The starting design is a nanobody set against a DUF3297 family protein from an unclassified Variovorax. The target sequence may be just one domain of that protein.

Target: MNDSTTRPDLPDHLSIDPRSAHHVAAVFEHDIGIRFNGKDRADVEEYCVSEGWIKVPAGKTLDRKGKPLMLKLKGKVEAFYR

Starting nanobody: QVQLQESGGGLVQAGGSLRLSCAASGRTDSLNAMAWFRQTPGKEREFVAAILFRWDSTLYADSVKGRLTISRGNAKNTVSLQMNVLKPDDTAVYYCAASEDRGLLNYAYWGQGTQVTVSS

Here is the predicted structure of the unmutated complex.
């Protein structure tokens, strides 16, 4: 009964990257918001609440593998469903 | 702004197929994902499928895996939903949605919807 209608709790560690070990497809069926140090951010690609960081793209710069260069920012992370 | 237009809905017998299409117009160069949702009267809107443009990767609700397929259309900023082995439970208004967010998805743009009716 609860498995088809239950929205999963947001994980402590989540990545939008489908190849990441921290990708949880079920949560992306819903709109997710991130506040970082009290401020809403729309560019967060990965977060960890317990470790207190987010990963965001550093503009349009790509690394040698063609992936965006990522910044890891330390601070207070809040994840929620919109 | 971005405008979304769905097409391809209609009436089909159970076991049949339909192909829905959604075209995005306007300032579409910032879109990072497009998705399909569906809704029946009196129920909450239900996620169906999404495509993440950066990875060309797809997400599906468990209820539709193996029967419904989201793909990019031939035209820029167009997605399709191929719907096979349709069941009466698939009857709903199907909405196209789009996200500009680079991160964890926020669907800011929605179409008017297209009705899919599956008769037994």
């Amino acid at each position: 009964m609860n498995d088809s209608t239950t929205r999963p709790d947001l994980p402590d560690h989540l990545s939008i990257d489908p190849r990441s070990a921290h990708h949880v497809a079920a949560v992306f069926e819903h709109d997710i918001g991130i506040r970082f140090n009290g401020k809403d951010r729309a560019d967060v690609e990965e977060y960890c609440v317990s470790e207190g960081w987010i990963k965001v793209p550093a503009g349009k710069t790509l690394d040698r593998k063609g992936k965006p260069l990522m910044l890891k920012l330390k601070g207070k992370v809040e994840a929620f469903y919109r | 702004q971005v405008q979304l237009q769905e097409s391809g809905g209609g009436l089909v017998q159970a076991g049949g197929s339909l192909r829905l299409s959604c075209a995005a117009s306007g300032r579409t160069d910032s879109l990072n994902a497009m998705a399909w949702f569906r809704q029946t009267p009196g129920k909450e809107r239900e996620f169906v499928a999404a495509i993440l443009f950066r990875w060309d990767s797809t997400l599906y609700a468990d209820s539709v895996k193996g029967r419904l397929t989201i793909s990019r259309g031939n035209a820029k900023n167009t997605v399709s939903l191929q719907m096979n082995v349709l069941k009466p439970d698939d009857t709903a208004v199907y909405y196209c949605a789009a996200s500009e967010d680079r991160g964890l998805l926020n669907y800011a743009y929605w179409g008017q919807g297209t009705q899919v009716t599956v008769s037994s």

Numbering runs sequentially along each chain, not by an antibody scheme. Structures and outcomes alike are computed, not measured, with each change judged by its predicted effect on the interface.

From CDR3, the binder's Leu104 lies against the target's Leu14, Ile16, Phe28, Ile32, Ile34, Val44 and Tyr47, and makes a backbone hydrogen bond with Val44. From CDR2, Leu52, Trp55 and Ser57 cover the target loop from Ile16 to Pro18, while Arg54 forms a salt bridge with the target's Glu45. Framework Phe47 rests on the target's Glu29. Each step alters the baseline, the best design so far.

Problem 1. What follows from changing tryptophan 55 to valine and tyrosine 107 to arginine? Trp55 rests on the target's Ile16, Asp17 and Pro18, and Tyr107 in CDR3 grazes its Asp31.

Solution. Predicted affinity falls sharply, and no reliable pose emerges. Valine probably covers too little of the loop, though either change could be responsible.

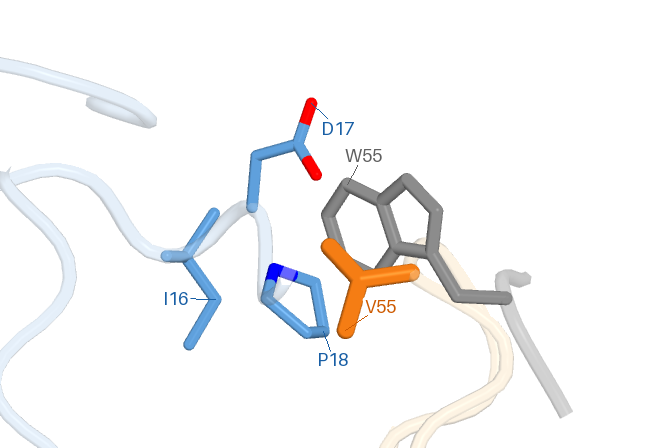
Tryptophan 55 to valine, overlaid on the earlier pose by the target's Ile16, Asp17 and Pro18, with the old side chain gray, the new one orange and target residues blue. These views use one predicted model apiece and draw its polar contacts as dashes; the discussion ignores those that don't recur across predictions.

Problem 2. How does tryptophan 55 to leucine fare alone, at that same target loop?

Solution. It scores below the baseline, with its placement uncertain. Greasiness seems insufficient here: a broad, flat ring probably suits the target's Pro18 better.

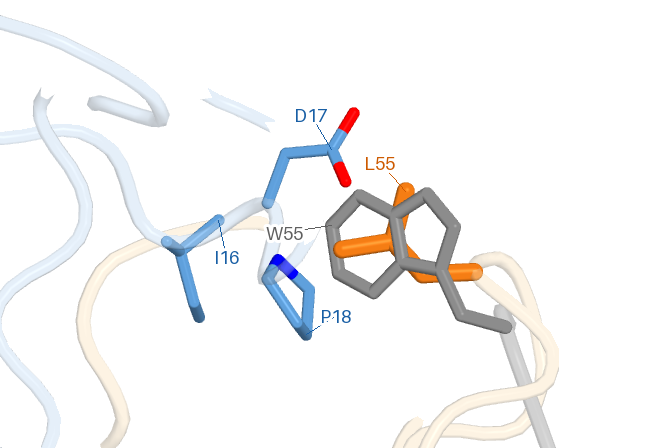
Tryptophan 55 to leucine, beside the target's Ile16, Asp17 and Pro18.

Problem 3. What about arginine 54 to proline with tyrosine 107 to asparagine? Arg54 pairs with the target's Glu45 and leans on its Pro68, while Tyr107 brushes its Asp31.

Solution. The pair is expected to hurt badly and leaves no dependable pose. Proline cannot form the salt bridge and may distort CDR2, but its share of the loss is unknown.

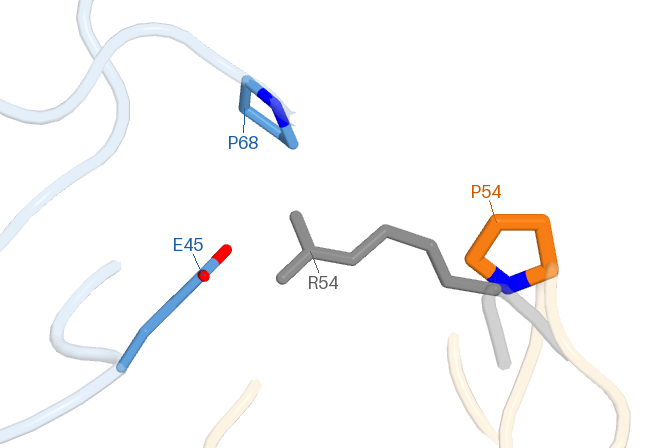
Arginine 54 to proline, overlaid on the earlier pose by the target's Glu45 and Pro68.

Problem 4. Trp55 and CDR3's Leu105 both contact the target's Ile16. What happens with tryptophan 55 to phenylalanine and leucine 105 to alanine?

Solution. The variant underperforms in silico and cannot be placed confidently. Both side chains shrink, which plausibly leaves the target's Ile16 less covered.

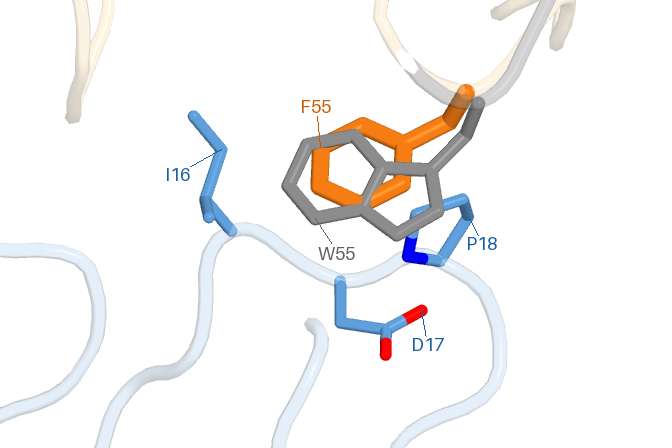
Tryptophan 55 to phenylalanine, near the target's Ile16, Asp17 and Pro18.

Problem 5. In CDR3, Asp101 skims the target's Ala42, and Arg102 skims its Ala42, Asp43 and Glu45. What comes of aspartate 101 to tyrosine with arginine 102 to valine?

Solution. Predicted affinity rises, and this becomes the baseline. Tyr101 has no consistent contact, Val102 only grazes the target's Glu45, and the binder's Asp62 now nears the like-charged target Glu29. These contacts do not explain the gain, though removing an aspartate near an acidic surface may contribute.

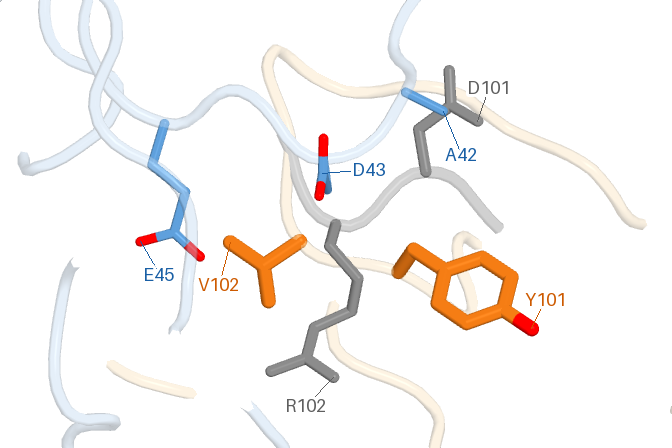
Aspartate 101 to tyrosine and arginine 102 to valine, with the target's Ala42, Asp43 and Glu45.

Problem 6. CDR3's Asn106 now lightly touches the target's Ala42 and Arg82. What does asparagine 106 to serine do?

Solution. It is predicted to be harmless but no improvement, so the baseline stays. Serine brushes the target's Asp31 and Arg82, apparently trading one loose polar fit for another.

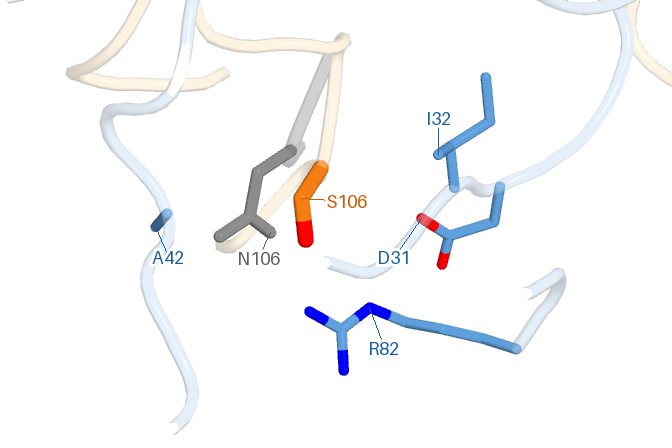
Asparagine 106 to serine, among the target's Asp31, Ile32, Ala42 and Arg82.

Problem 7. How do arginine 54 to glutamate and leucine 59 to glycine fare? Arg54 holds the bridge to the target's Glu45, and CDR2's Leu59 grazes its His23, Ala25 and Phe28.

Solution. They score far below the baseline, without a trustworthy pose. Glutamate would face another acid and likely be repelled, while glycine may also loosen CDR2.

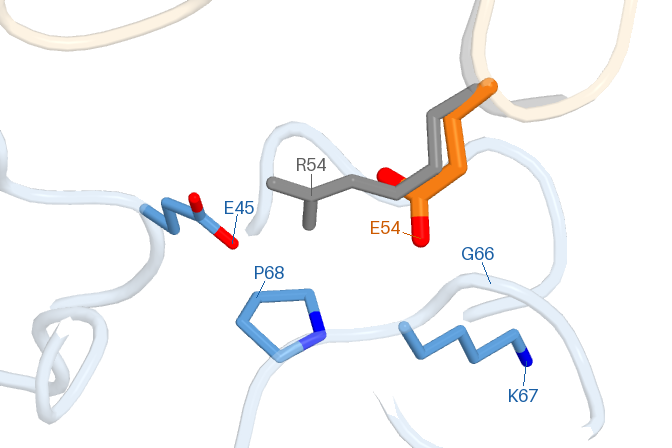
Arginine 54 to glutamate, overlaid on the earlier pose by the target's Glu45, Gly66, Lys67 and Pro68.

Problem 8. Ala108 in CDR3 makes no lasting contact with the target. What is the effect of alanine 108 to glutamate?

Solution. The change is expected to help and is carried forward. Glu108 has no steady contact either, but the binder's Leu104 now meets the target's Glu45, and Asn106 hydrogen-bonds to the target's Asp31 and Ile32 backbone. The benefit looks indirect, perhaps through the shape of CDR3.

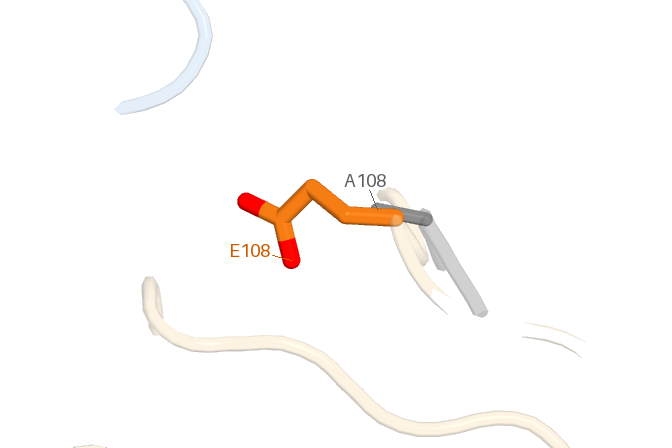
Alanine 108 to glutamate, with no target residue near enough to draw.

Problem 9. What if the step is arginine 54 to phenylalanine with leucine 59 to arginine? Arg54 still meets the target's Glu45 and Pro68, and Leu59 skims its His23, Ala25 and Phe28.

Solution. Predicted affinity falls steeply, and the pose is unresolved. A ring could lie on the target's proline but cannot replace the charge pair. Arg59 may also sit poorly by a largely nonpolar patch.

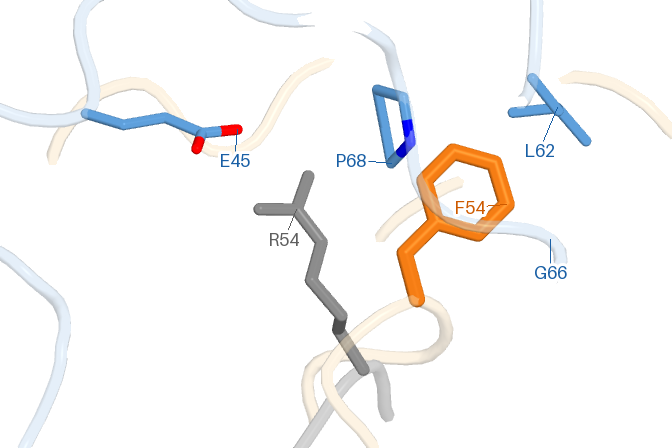
Arginine 54 to phenylalanine, with the target's Glu45, Leu62, Gly66 and Pro68.

Problem 10. In this baseline, Trp55 also hydrogen-bonds to the target's Asp17, and Tyr101 lies on its Ala42 and Asp43. What results from tryptophan 55 to phenylalanine with tyrosine 101 to phenylalanine?

Solution. The variant underperforms severely in silico. Both rings keep their packing partners, but phenylalanine lacks the NH to bond with Asp17. The binder also loses the contacts from Leu104 to the target's Glu45 and from Leu105 to its Ile16, along with Asn106's bond to its Asp31. The disturbance seems to spread, and neither change can be singled out.

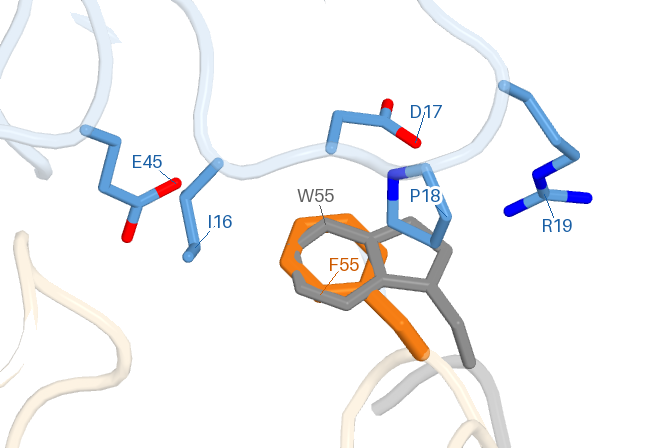
Tryptophan 55 to phenylalanine, with the target's Ile16, Asp17, Pro18, Arg19 and Glu45.

Problem 11. Leu52 sits against the target's Ile16. How does leucine 52 to aspartate fare?

Solution. It is predicted to be very harmful, and no clear pose survives. Burying a carboxylate against isoleucine probably strips away its water with nothing gained in return.

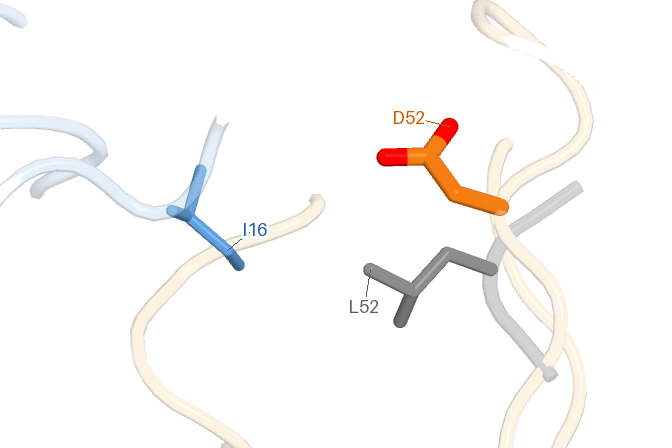
Leucine 52 to aspartate, beside the target's Ile16.

Problem 12. With Asn106 bonded to the target's Asp31 and Ile32 backbone, what does asparagine 106 to glycine do?

Solution. It scores below the baseline. Glycine merely brushes Asp31, and losing the hydrogen bonds is the likely cost. Serine was tolerated earlier, but it is polar and was tried before those bonds appeared.

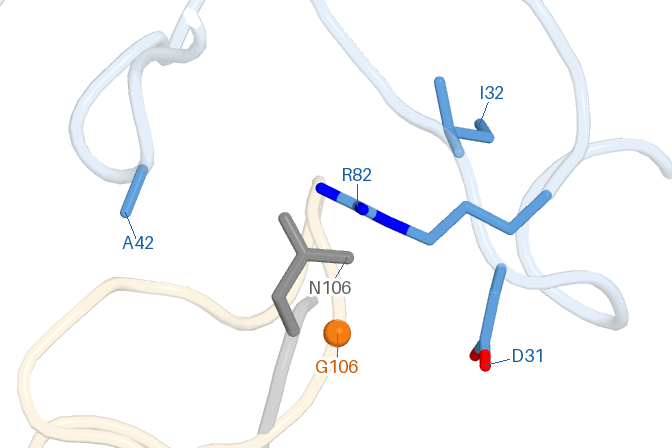
Asparagine 106 to glycine, among the target's Asp31, Ile32, Ala42 and Arg82.

Problem 13. What about tyrosine 101 to tryptophan with leucine 104 to glycine? Tyr101 contacts the target's Ala42 and Asp43, and Leu104 its Phe28, Ile32, Ile34, Glu45 and Tyr47.

Solution. This step is expected to hurt greatly and yields no reliable pose. Glycine would leave the hydrophobic pocket empty, a likely cause, though the bulkier tryptophan may contribute.

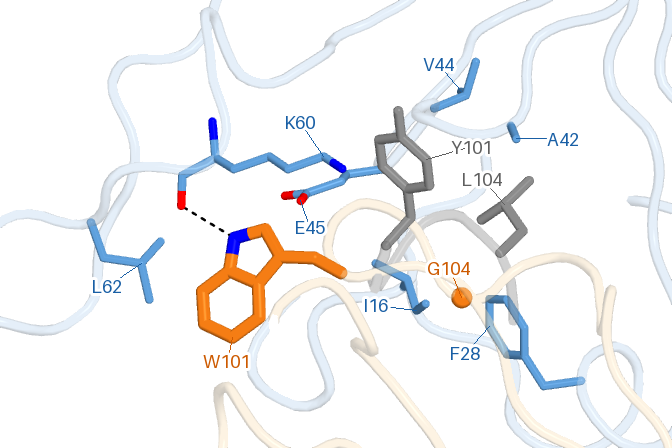
Leucine 104 to glycine and tyrosine 101 to tryptophan, with the target's Ile16, Phe28, Ala42, Val44, Glu45, Lys60 and Leu62.

Problem 14. In that same pocket, what follows from leucine 104 to glutamate alone?

Solution. Predicted affinity falls a long way, with no settled pose. Glutamate is of similar size, so its charge is the probable fault amid nonpolar side chains and near the target's Glu45.

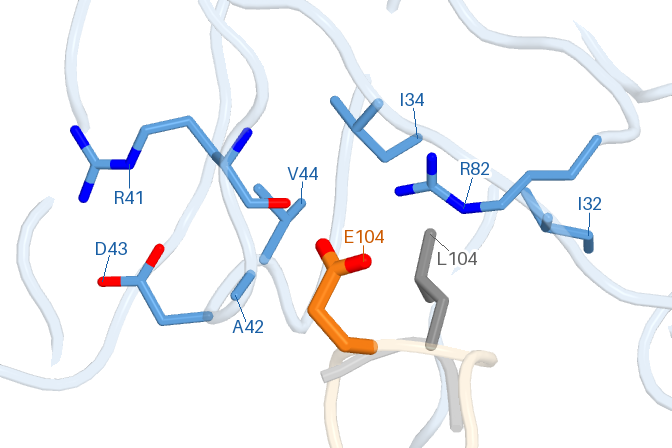
Leucine 104 to glutamate, with the target's Ile32, Ile34, Arg41, Ala42, Asp43, Val44 and Arg82.

Problem 15. Tyr101 rests on the target's Ala42 and Asp43, and Val102 now on its Ile16 and Glu45. How do tyrosine 101 to isoleucine and valine 102 to isoleucine fare?

Solution. Together they outperform the baseline in silico and replace it. Ile101 lies against the target's Asp43 and Ile102 against its Glu45. Neither gains a partner, so the contacts offer no clear explanation, although branched side chains might steady the loop.

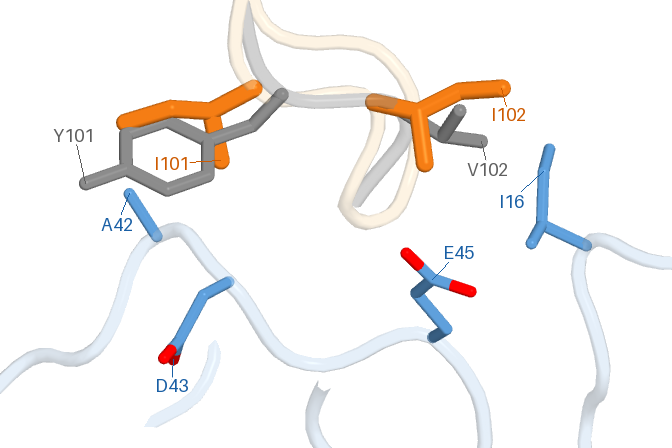
Tyrosine 101 to isoleucine and valine 102 to isoleucine, with the target's Ile16, Ala42, Asp43 and Glu45.

Problem 16. What comes of arginine 54 to leucine with leucine 104 to lysine? Arg54 bridges to the target's Glu45, and Leu104 fills the pocket, now reaching the target's Leu14 again.

Solution. The pair scores far below the baseline and lacks a credible pose. It removes a salt bridge and puts charge into a greasy site, either of which could account for the drop.

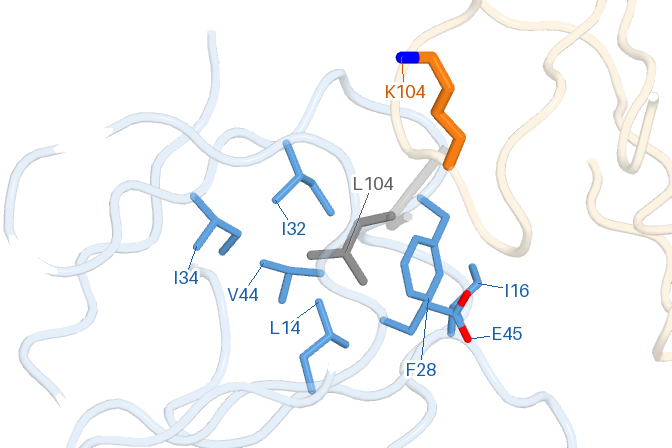
Leucine 104 to lysine, overlaid on the earlier pose by the target's Leu14, Ile16, Phe28, Ile32, Ile34, Val44 and Glu45.

The best design comes from step 15. It carries aspartate 101 to isoleucine, arginine 102 to isoleucine and alanine 108 to glutamate, and it scores far above the start, with a confidently predicted interface.

Final nanobody: QVQLQESGGGLVQAGGSLRLSCAASGRTDSLNAMAWFRQTPGKEREFVAAILFRWDSTLYADSVKGRLTISRGNAKNTVSLQMNVLKPDDTAVYYCAASEIIGLLNYEYWGQGTQVTVSS

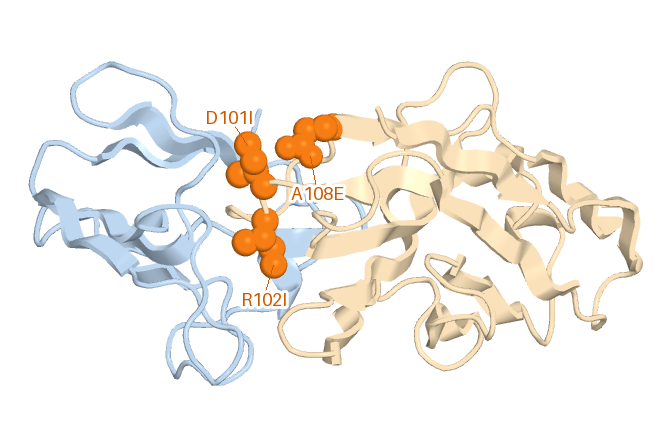
The whole final complex, with the target pale blue, the binder pale orange and side chains that differ from the start as orange spheres.

For this target, the predictions favor a leucine at binder position 104, filling the pocket around the target's Phe28, Ile32, Ile34 and Tyr47 while its backbone pairs with Val44. They favor nonpolar cover for the target's Ile16 from Leu52 and Leu105, and tryptophan at 55 for both its breadth and its bond to the target's Asp17. Arginine at 54 appears to suit the target's Glu45, though it was never changed alone.

At the edge, the predictions prefer isoleucines at binder positions 101 and 102, glutamate at 108, and a hydrogen-bonding side chain at 106 facing the target's Asp31, Arg82 and Ile32 backbone. They argue against charge at 52 or 104, smaller side chains at 55, glycine at 104 or 106, and giving up the positive charge at 54.